# Reading a Nanobody Interface, One Substitution at a Time

The surface this binder covers is mixed: apolar side chains from helices and strands form much of it, with acidic and basic residues set among them. It belongs to the polymerase nucleotidyl transferase domain-containing protein from Verrucomicrobiota, and the binder is a nanobody. Everything said here about structure or binding comes from computation, not from measurement.

Target sequence: MKARRLIREDTLRDPRYPAHKIADQLLPYLRVLVEQFQPHRVILFGSYAYGQPNRDSDVDLLIIKELRQSPLKEAIAIRQAWWPVRKVSASLPFDLLVIDEAGHRERLEHAAGFYDRAVSEGLTLA
Starting binder sequence: EVQLVESGGGLVQPGGSLRLSCAASGRTSSISIMGWFRQAPGQEREFVALIWWKFGIADYSDSAKGRFTISRDNAKNTVYLQMNSLKPEDTGVYFCAAWAAGPTDEIYWGQGTQVTVSS

Computed backbone of the complex, before any changes:
Amino acid sequence: MKARRLIREDTLRDPRYPAHKIADQLLPYLRVLVEQFQPHRVILFGSYAYGQPNRDSDVDLLIIKELRQSPLKEAIAIRQAWWPVRKVSASLPFDLLVIDEAGHRERLEHAAGFYDRAVSEGLTLA
Amino acid sequence: EVQLVESGGGLVQPGGSLRLSCAASGRTSSISIMGWFRQAPGQEREFVALIWWKFGIADYSDSAKGRFTISRDNAKNTVYLQMNSLKPEDTGVYFCAAWAAGPTDEIYWGQGTQVTVSS
């Protein structure tokens, strides 16, 4: 309930970013993600943030949250929670990178390429 | 359906190295994550390393950090685990895993390859 005001809907709907084209479809997924998993941050990156997405492009999300299980199992749990949304909204092709604060900090210190771009040019949506 | 075949396991002395391979076949175009888990006798299967296929970024368990390196060869749909500075505690069956996005979002497992580090 309380997590709903953490979604930065104005950023998502900003027509300067390609993500605005899927804002209505993406919002129900973000709502479930924030409410059920209480992430520290959700960053949209890749073509929907700073590229040229097409119909087959992934919706790339960097999700920084406390890990209670392996990163693979965390990503699966999120997708399973999204199952009801797929039945009443558009099915979006998500690609999820789930890490904790320590992993995020480590990658910022040693990362190059896509991770640095995702953090600096990505859209923080929650 | 995705099929995974592991290879490269064996017997090695402490401090030694092994390189595991996992080749994916079948409907590989939907694979988004591949990685390695291991299981010692009497224990649950535990996370070792993952690689996000699209991004090439890796993540490691605490026990693997600094010693193991996961990598990929996109052309061969193959993931590798380079294991250095092996310890007896690393002994177990190493399973390749792949997660393919689809209607059911399933995890596919290989048959496993035995790694034995004898002291």

Residues are numbered sequentially along each chain, not by an antibody scheme. In the starting model, the binder's Ile33 (CDR1), Phe37 (framework), Leu50 (CDR2) and Trp99 (CDR3) all meet the target's Leu72. In CDR2, Trp52 lies on target Leu96 and Leu97, Phe55 sits among target Phe45, Asp60, Asp95 and Phe114, and Lys54 forms salt bridges with target Asp58 and Asp60. In CDR3, Asp105 pairs with target Arg86. Each candidate below is compared with the incumbent, the best design so far.

## 1. I57T and P103I

Should the binder carry I57T and P103I, its affinity for the target is predicted to fall. The incumbent stays. In CDR2, Ile57 rests against target Arg107, Phe114 and Tyr115, while Pro103 in CDR3 only grazes Trp83 and Arg86. The model places neither new side chain reliably. Threonine is more polar than isoleucine, which probably suits the aromatic neighbors less well, but the two substitutions cannot be separated.

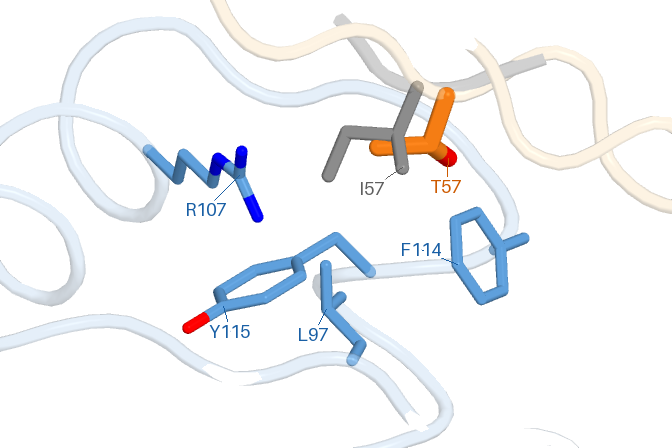
Close-up of I57T, with the old side chain in gray, the new one in orange and target residues Leu97, Arg107, Phe114 and Tyr115 in blue. Here and below, any dashes link polar atoms that lie close in one sampled model; the text follows the consensus of the predictions, so the two can differ.

## 2. I33L

With I33L, the binder is predicted to hold the target less firmly, so the incumbent is kept. Ile33, in CDR1, sits against target Leu72. Leucine is equally apolar and has the same number of atoms, but it branches at a different point. Shape may therefore matter here as well as greasiness, though the new side chain has no dependable placement to confirm it.

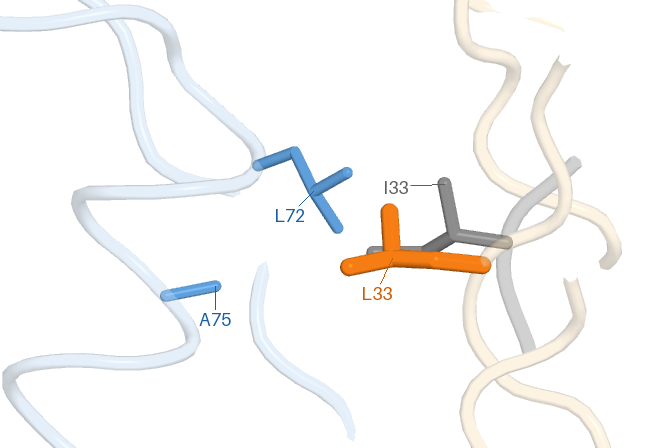
Close-up of I33L beside target residues Leu72 and Ala75.

## 3. A101G and T104S

Provided A101G and T104S are present, the binder's hold on the target is expected to tighten, and this candidate becomes the incumbent. Neither CDR3 residue has a steady target contact beforehand. Afterwards, the backbone of Gly101 hydrogen-bonds to target Arg79, and Ser104 lightly touches Ile76 and Gln80. Elsewhere, Trp52 reaches target Ala75 and Lys54 adds a salt bridge with Asp95, while Asp105 no longer packs against Arg79. The added polar contacts may contribute, but the pair must share the credit.

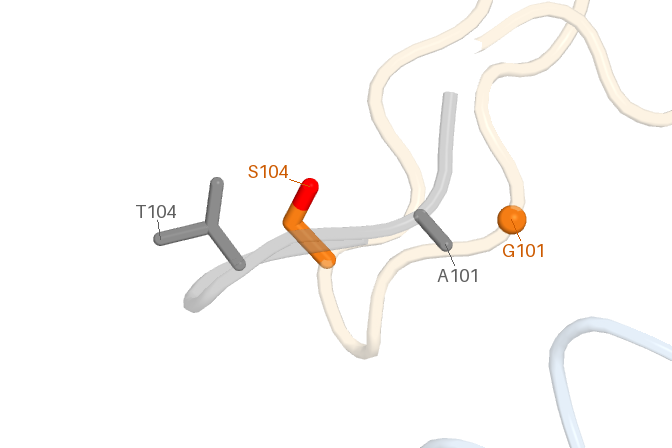
Close-up of A101G and T104S, where no target residue is close enough to be drawn.

## 4. W99M and P103M

Should the binder carry W99M and P103M, its affinity for the target is predicted to hold steady. With no gain, the incumbent remains. Met99 keeps all of Trp99's neighbors on the target: Leu72, Ala75, Ile76 and Arg79. Met103 leaves target Trp83 for Arg86, Ser91, Leu92 and Pro93. Binder Ser32 gains a hydrogen bond to Asp95, but Lys54 loses its salt bridge with that same residue. These exchanges may roughly cancel.

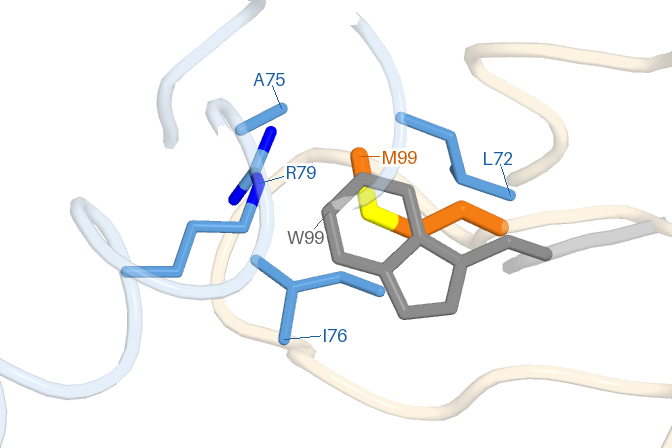
Close-up of W99M beside target residues Leu72, Ala75, Ile76 and Arg79.

## 5. F55M and I57W

With F55M and I57W, the binder is predicted to hold the target much less firmly, and the incumbent is unchanged. Phe55 is surrounded by target Phe45, Asp95, Leu97 and Phe114; Ile57, nearby in CDR2, meets Leu97, Arg107, Phe114 and Tyr115. Neither replacement settles into a trustworthy position. Methionine gives up the aromatic ring at 55 and tryptophan adds considerable bulk at 57. Either change could be the source of the loss.

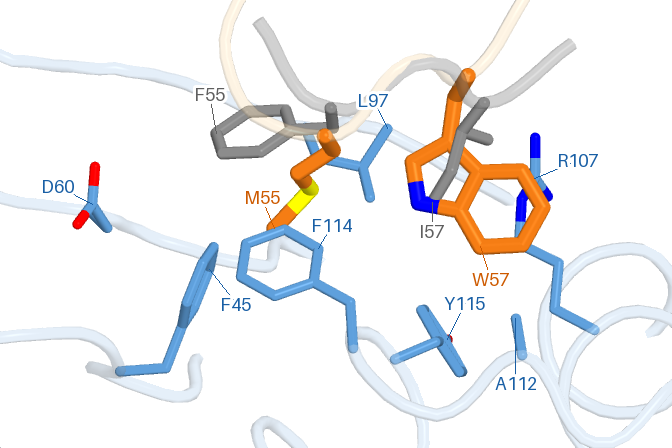
Close-up of F55M and I57W beside target residues Phe45, Asp60, Leu97, Arg107, Ala112, Phe114 and Tyr115.

## 6. K54V and F55Y

Provided K54V and F55Y are present, the binder's hold on the target is expected to loosen greatly. The incumbent carries on. Lys54 forms salt bridges with three target acids, Asp58, Asp60 and Asp95. Valine has no charge and cannot replace them, which is a likely part of the cost. Tyr55 keeps an aromatic ring and adds a hydroxyl, but its own effect is hidden by the change next to it, and neither new side chain is placed with confidence.

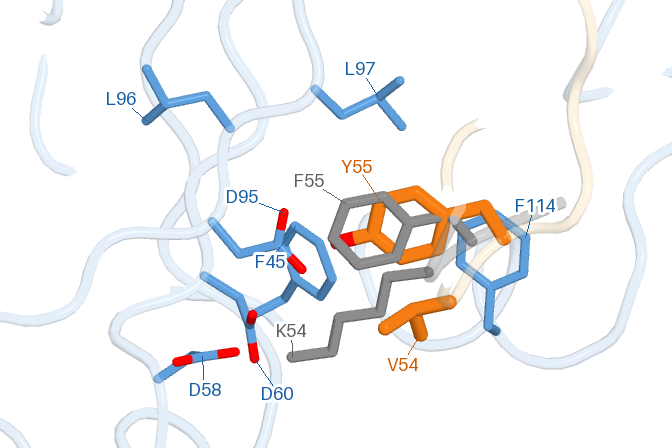
Close-up of K54V and F55Y beside target residues Phe45, Asp58, Asp60, Asp95, Leu96, Leu97 and Phe114.

## 7. I57V

Should the binder carry I57V, its affinity for the target is predicted to fall, and the incumbent stands. This candidate tests position 57 alone. Ile57 touches target Leu97, Arg107, Phe114 and Tyr115. Valine is just as apolar but one carbon smaller, so it probably covers these neighbors less fully. Its modelled position is too uncertain to show which contacts go.

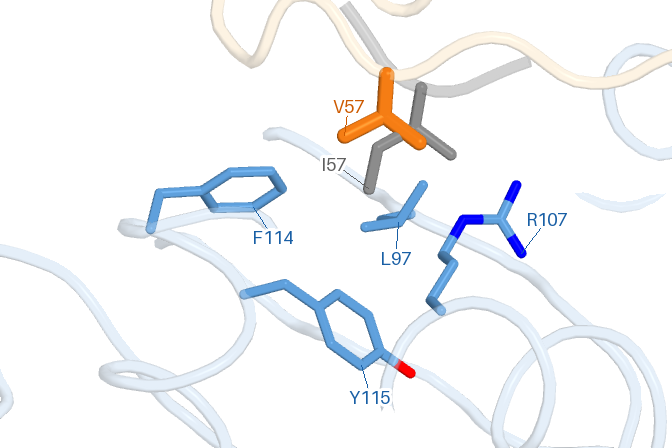
Close-up of I57V beside target residues Leu97, Arg107, Phe114 and Tyr115.

## 8. W52V and F55I

With W52V and F55I, the binder is predicted to hold the target far less firmly, so nothing is carried forward. Trp52 spreads over target Pro71, Ala75, Leu96, Leu97 and Val98, while Phe55 covers Phe45, Asp95, Leu97 and Phe114. Both replacements remain apolar, but both are smaller and lack a ring. Lost contact area is the likely problem, although the model gives no reliable new contacts and the two effects remain joined.

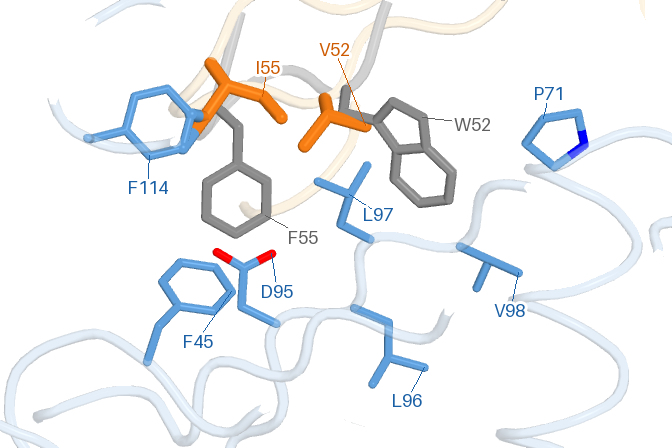
Close-up of W52V and F55I beside target residues Phe45, Pro71, Asp95, Leu96, Leu97, Val98 and Phe114.

## 9. I107V

Provided I107V is present, the binder's hold on the target is expected to tighten, and the candidate becomes the incumbent. In CDR3, Ile107 packs against target Ile76; Val107 packs against Leu72 instead. One apolar contact replaces another, and valine is the smaller residue. The contacts alone do not explain why the exchange should help.

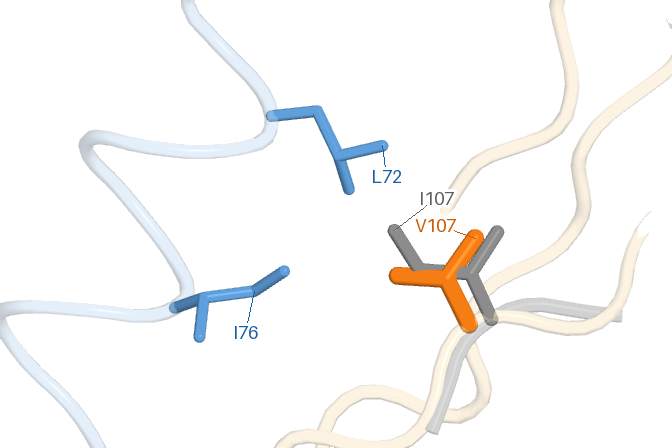
Close-up of I107V beside target residues Leu72 and Ile76.

## 10. L50I and F55W

Should the binder carry L50I and F55W, its affinity for the target is predicted to rise. Both substitutions enter the incumbent. Ile50 keeps Leu50's contact with target Pro71 but loses the one with Leu72. Trp55 retains Phe55's neighbors, Phe45, Asp95, Leu97 and Phe114, and adds Asp60 and Leu96. The larger aromatic surface at 55 is a plausible source of the gain, though the pair was not split.

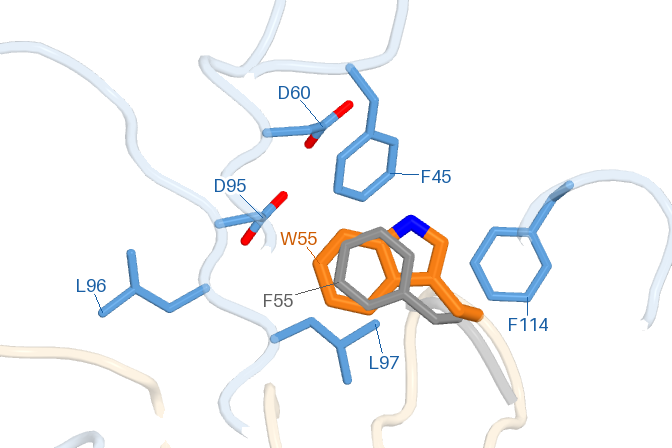
Close-up of F55W beside target residues Phe45, Asp60, Asp95, Leu96, Leu97 and Phe114.

## 11. P103Y

With P103Y, the binder is predicted to hold the target much less firmly, and the incumbent is retained. Pro103 packs against target Trp83, whereas Tyr103 turns to Ser91, Leu92 and Pro93. Val107 also loses Leu72, even as Ser32 gains a hydrogen bond to Asp95 and Trp52 reaches Pro71. Met103 moves to much the same area in candidate 4 without a predicted penalty, albeit alongside W99M. The move away from Trp83 is therefore not a sufficient explanation, and the size of this loss stays unexplained.

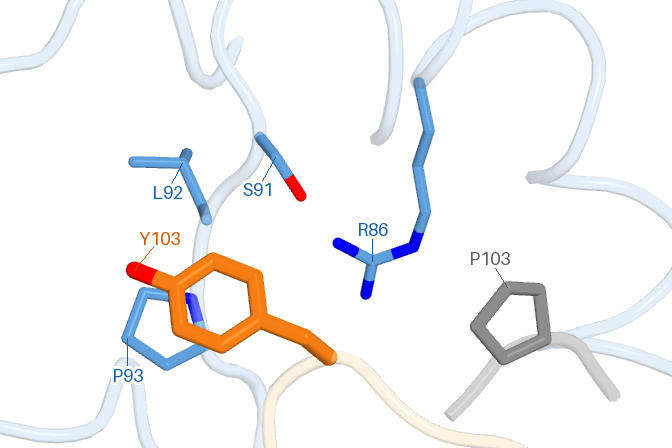
Close-up of P103Y beside target residues Arg86, Ser91, Leu92 and Pro93.

## 12. I33S and D105N

Provided I33S and D105N are present, the binder's hold on the target is expected to loosen greatly. The incumbent is untouched. Ile33 packs against target Leu72, while Asp105 by now only skims Ile76 and Gln80. Serine is small and polar, a poor match for leucine, so position 33 may account for much of the damage. With no dependable placement for either new residue, and no separate test of D105N, that remains an inference.

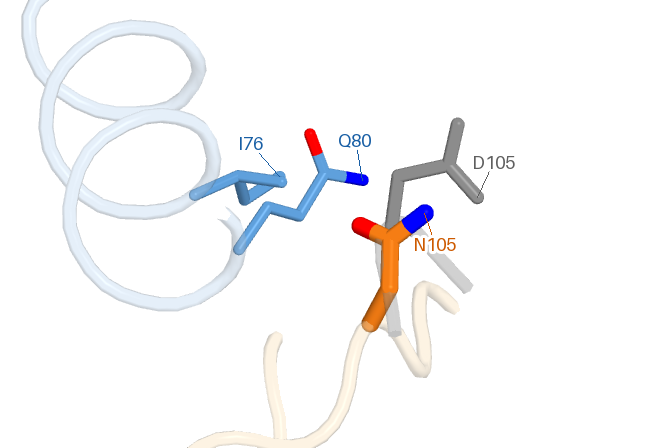
Close-up of D105N beside target residues Ile76 and Gln80.

## 13. P103A

Should the binder carry P103A, its affinity for the target is predicted to fall sharply, leaving the incumbent in place. Pro103's packing on target Trp83 disappears, and Ala103 makes only a glancing contact with Arg86. Trp52 also loses Ala75, and the backbone hydrogen bond from Gly101 to Arg79 is gone. Alanine's smaller side chain probably offers too little surface here.

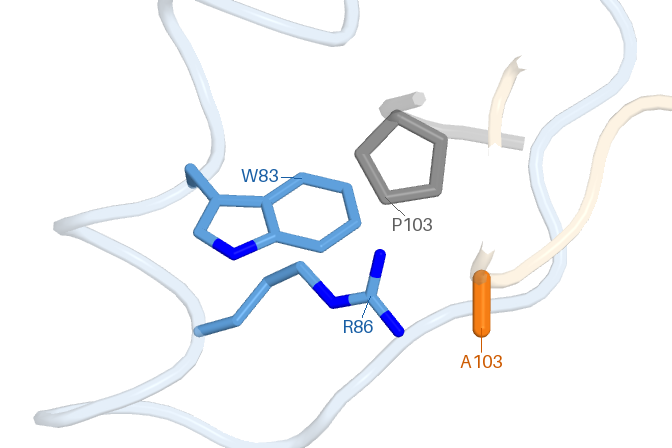
Close-up of P103A beside target residues Trp83 and Arg86.

## 14. W52N and D105S

With W52N and D105S, the binder is predicted to hold the target far less firmly, so the incumbent persists. Trp52 covers target Ala75, Leu96, Leu97 and Val98, all apolar; Asp105 has only slight contact with Ile76 and Gln80. Asparagine is both smaller and more polar than tryptophan, which makes it a likely cause. The model cannot place either new residue firmly, and D105S is not tested alone.

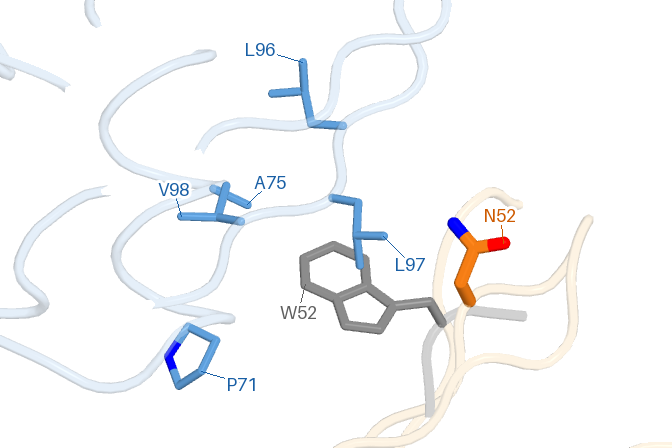
Close-up of W52N beside target residues Pro71, Ala75, Leu96, Leu97 and Val98.

## 15. S104T and D105L

Provided S104T and D105L are present, the binder's hold on the target is expected to loosen greatly, and the incumbent remains. Yet the new residues gain contacts: Thr104 packs against target Trp83 and Leu105 against Arg79. Trp52 also gains Pro71 and a side-chain hydrogen bond to the backbone of Leu96. Against this, framework Phe47 loses Ser70 and Pro71, and Ile50 trades Pro71 for Leu72. This tally does not explain so large a drop.

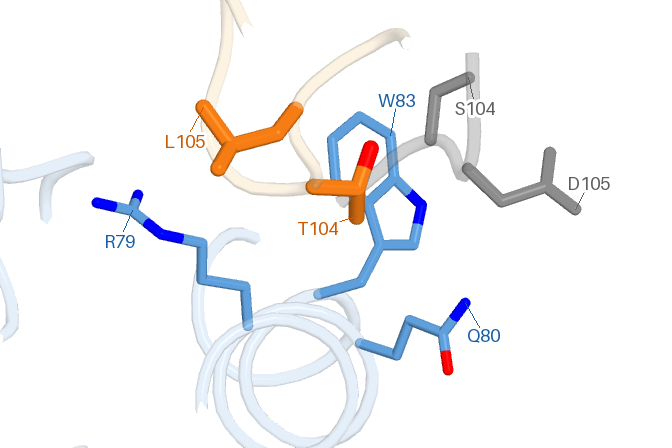
Close-up of S104T and D105L beside target residues Arg79, Gln80 and Trp83.

## 16. W55N

Should the binder carry W55N, its affinity for the target is predicted to fall sharply. The incumbent keeps its tryptophan. Trp55 contacts target Phe45, Asp60, Asp95, Leu96, Leu97 and Phe114. Asparagine has no ring and much less apolar surface, so it probably cannot fill the same space. Its position is not modelled reliably, but this time the change at 55 stands alone.

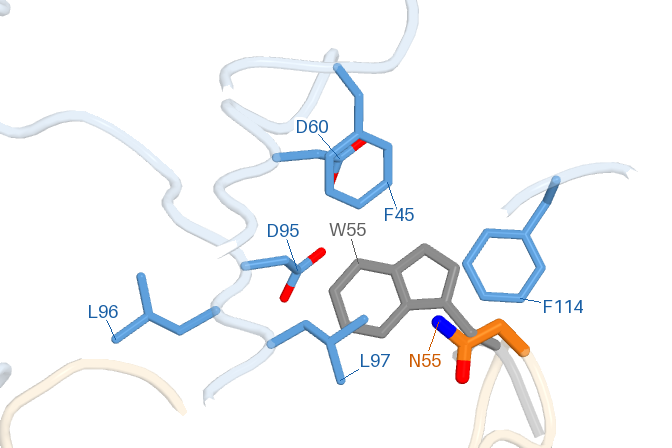
Close-up of W55N beside target residues Phe45, Asp60, Asp95, Leu96, Leu97 and Phe114.

## 17. D105G

With D105G, the binder is predicted to hold the target more firmly, and the candidate becomes the incumbent. Asp105 no longer has the salt bridge to Arg86 seen in the starting model; it only brushes target Ile76 and Gln80. Gly105 does the same. The substitution removes a side chain and its negative charge without changing the listed contacts, which therefore give no reason for the gain.

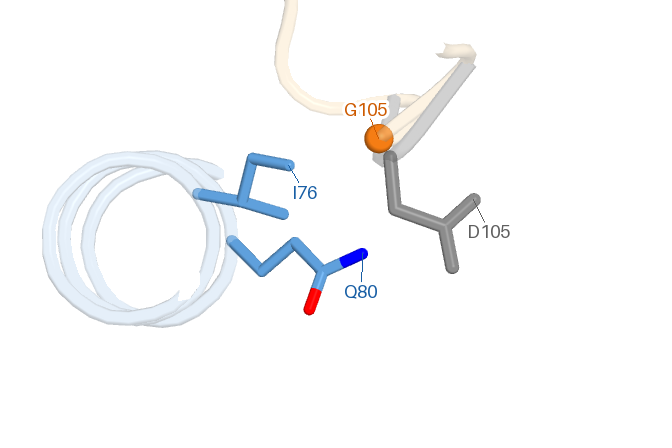
Close-up of D105G beside target residues Ile76 and Gln80.

## 18. I50L and W99D

Provided I50L and W99D are present, the binder's hold on the target is expected to tighten, and both join the incumbent. Leu50 restores the starting residue and touches target Leu72 as well as Pro71. Asp99 gives up Trp99's contacts with Leu72 and Ala75 but keeps Ile76 and Arg79, now with a salt bridge to Arg79. That pairing of opposite charges may help, though the two substitutions share the credit. Ser32 also gains a hydrogen bond to Asp95.

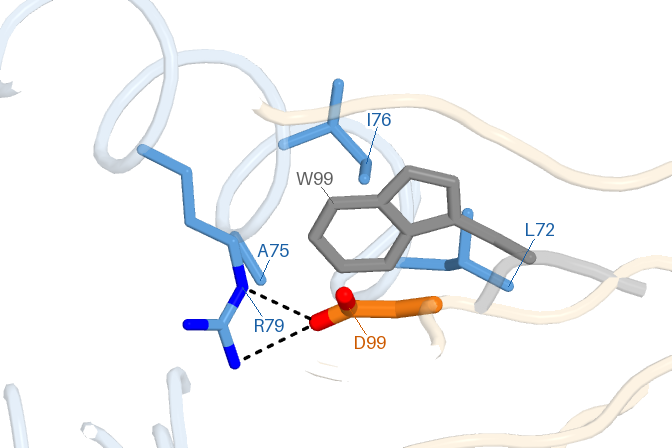
Close-up of W99D beside target residues Leu72, Ala75, Ile76 and Arg79.

## The resulting design

The incumbent at this point is the best design overall, predicted to bind far better than the starting one. It differs from the start by F55W, W99D, A101G, T104S, D105G and I107V.

Final binder sequence: EVQLVESGGGLVQPGGSLRLSCAASGRTSSISIMGWFRQAPGQEREFVALIWWKWGIADYSDSAKGRFTISRDNAKNTVYLQMNSLKPEDTGVYFCAADAGGPSGEVYWGQGTQVTVSS

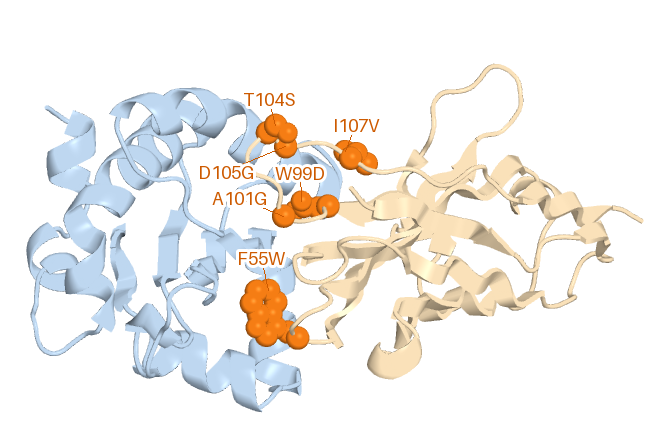
The whole final complex, with the target in pale blue, the binder in pale orange and the side chains that differ from the start as orange spheres.

## What this target wants from a binder

The predictions favor a broad aromatic anchor in CDR2. Position 55 wants a large aromatic side chain among target Phe45, Leu97 and Phe114: tryptophan arrives with a gain, shared with L50I, and asparagine alone is costly. Position 52 appears to want tryptophan over the target's apolar strand residues, although both replacements there were tested in pairs. Position 57 favors isoleucine, since even valine alone is predicted to weaken binding.

Lysine at 54 suits the target's acidic Asp58 and Asp60; losing that charge is best avoided, though K54V was tested only with F55Y. At 33, isoleucine against Leu72 is favored over leucine. Position 50 accepts leucine or isoleucine in improved pairs, so neither is clearly preferred.

In CDR3, proline at 103 is the safe choice: alanine and tyrosine each cost a great deal alone, and methionine merely breaks even beside W99M. Valine is favored at 107 and glycine at 105, for reasons the contacts do not reveal. Aspartate at 99 can pair with target Arg79, and glycine at 101 with serine at 104 accompanies a gain, but these benefits come from combined substitutions. Above all, the predictions advise against shrinking the aromatic residues of CDR2 or making them polar, and against judging a candidate by its number of contacts alone.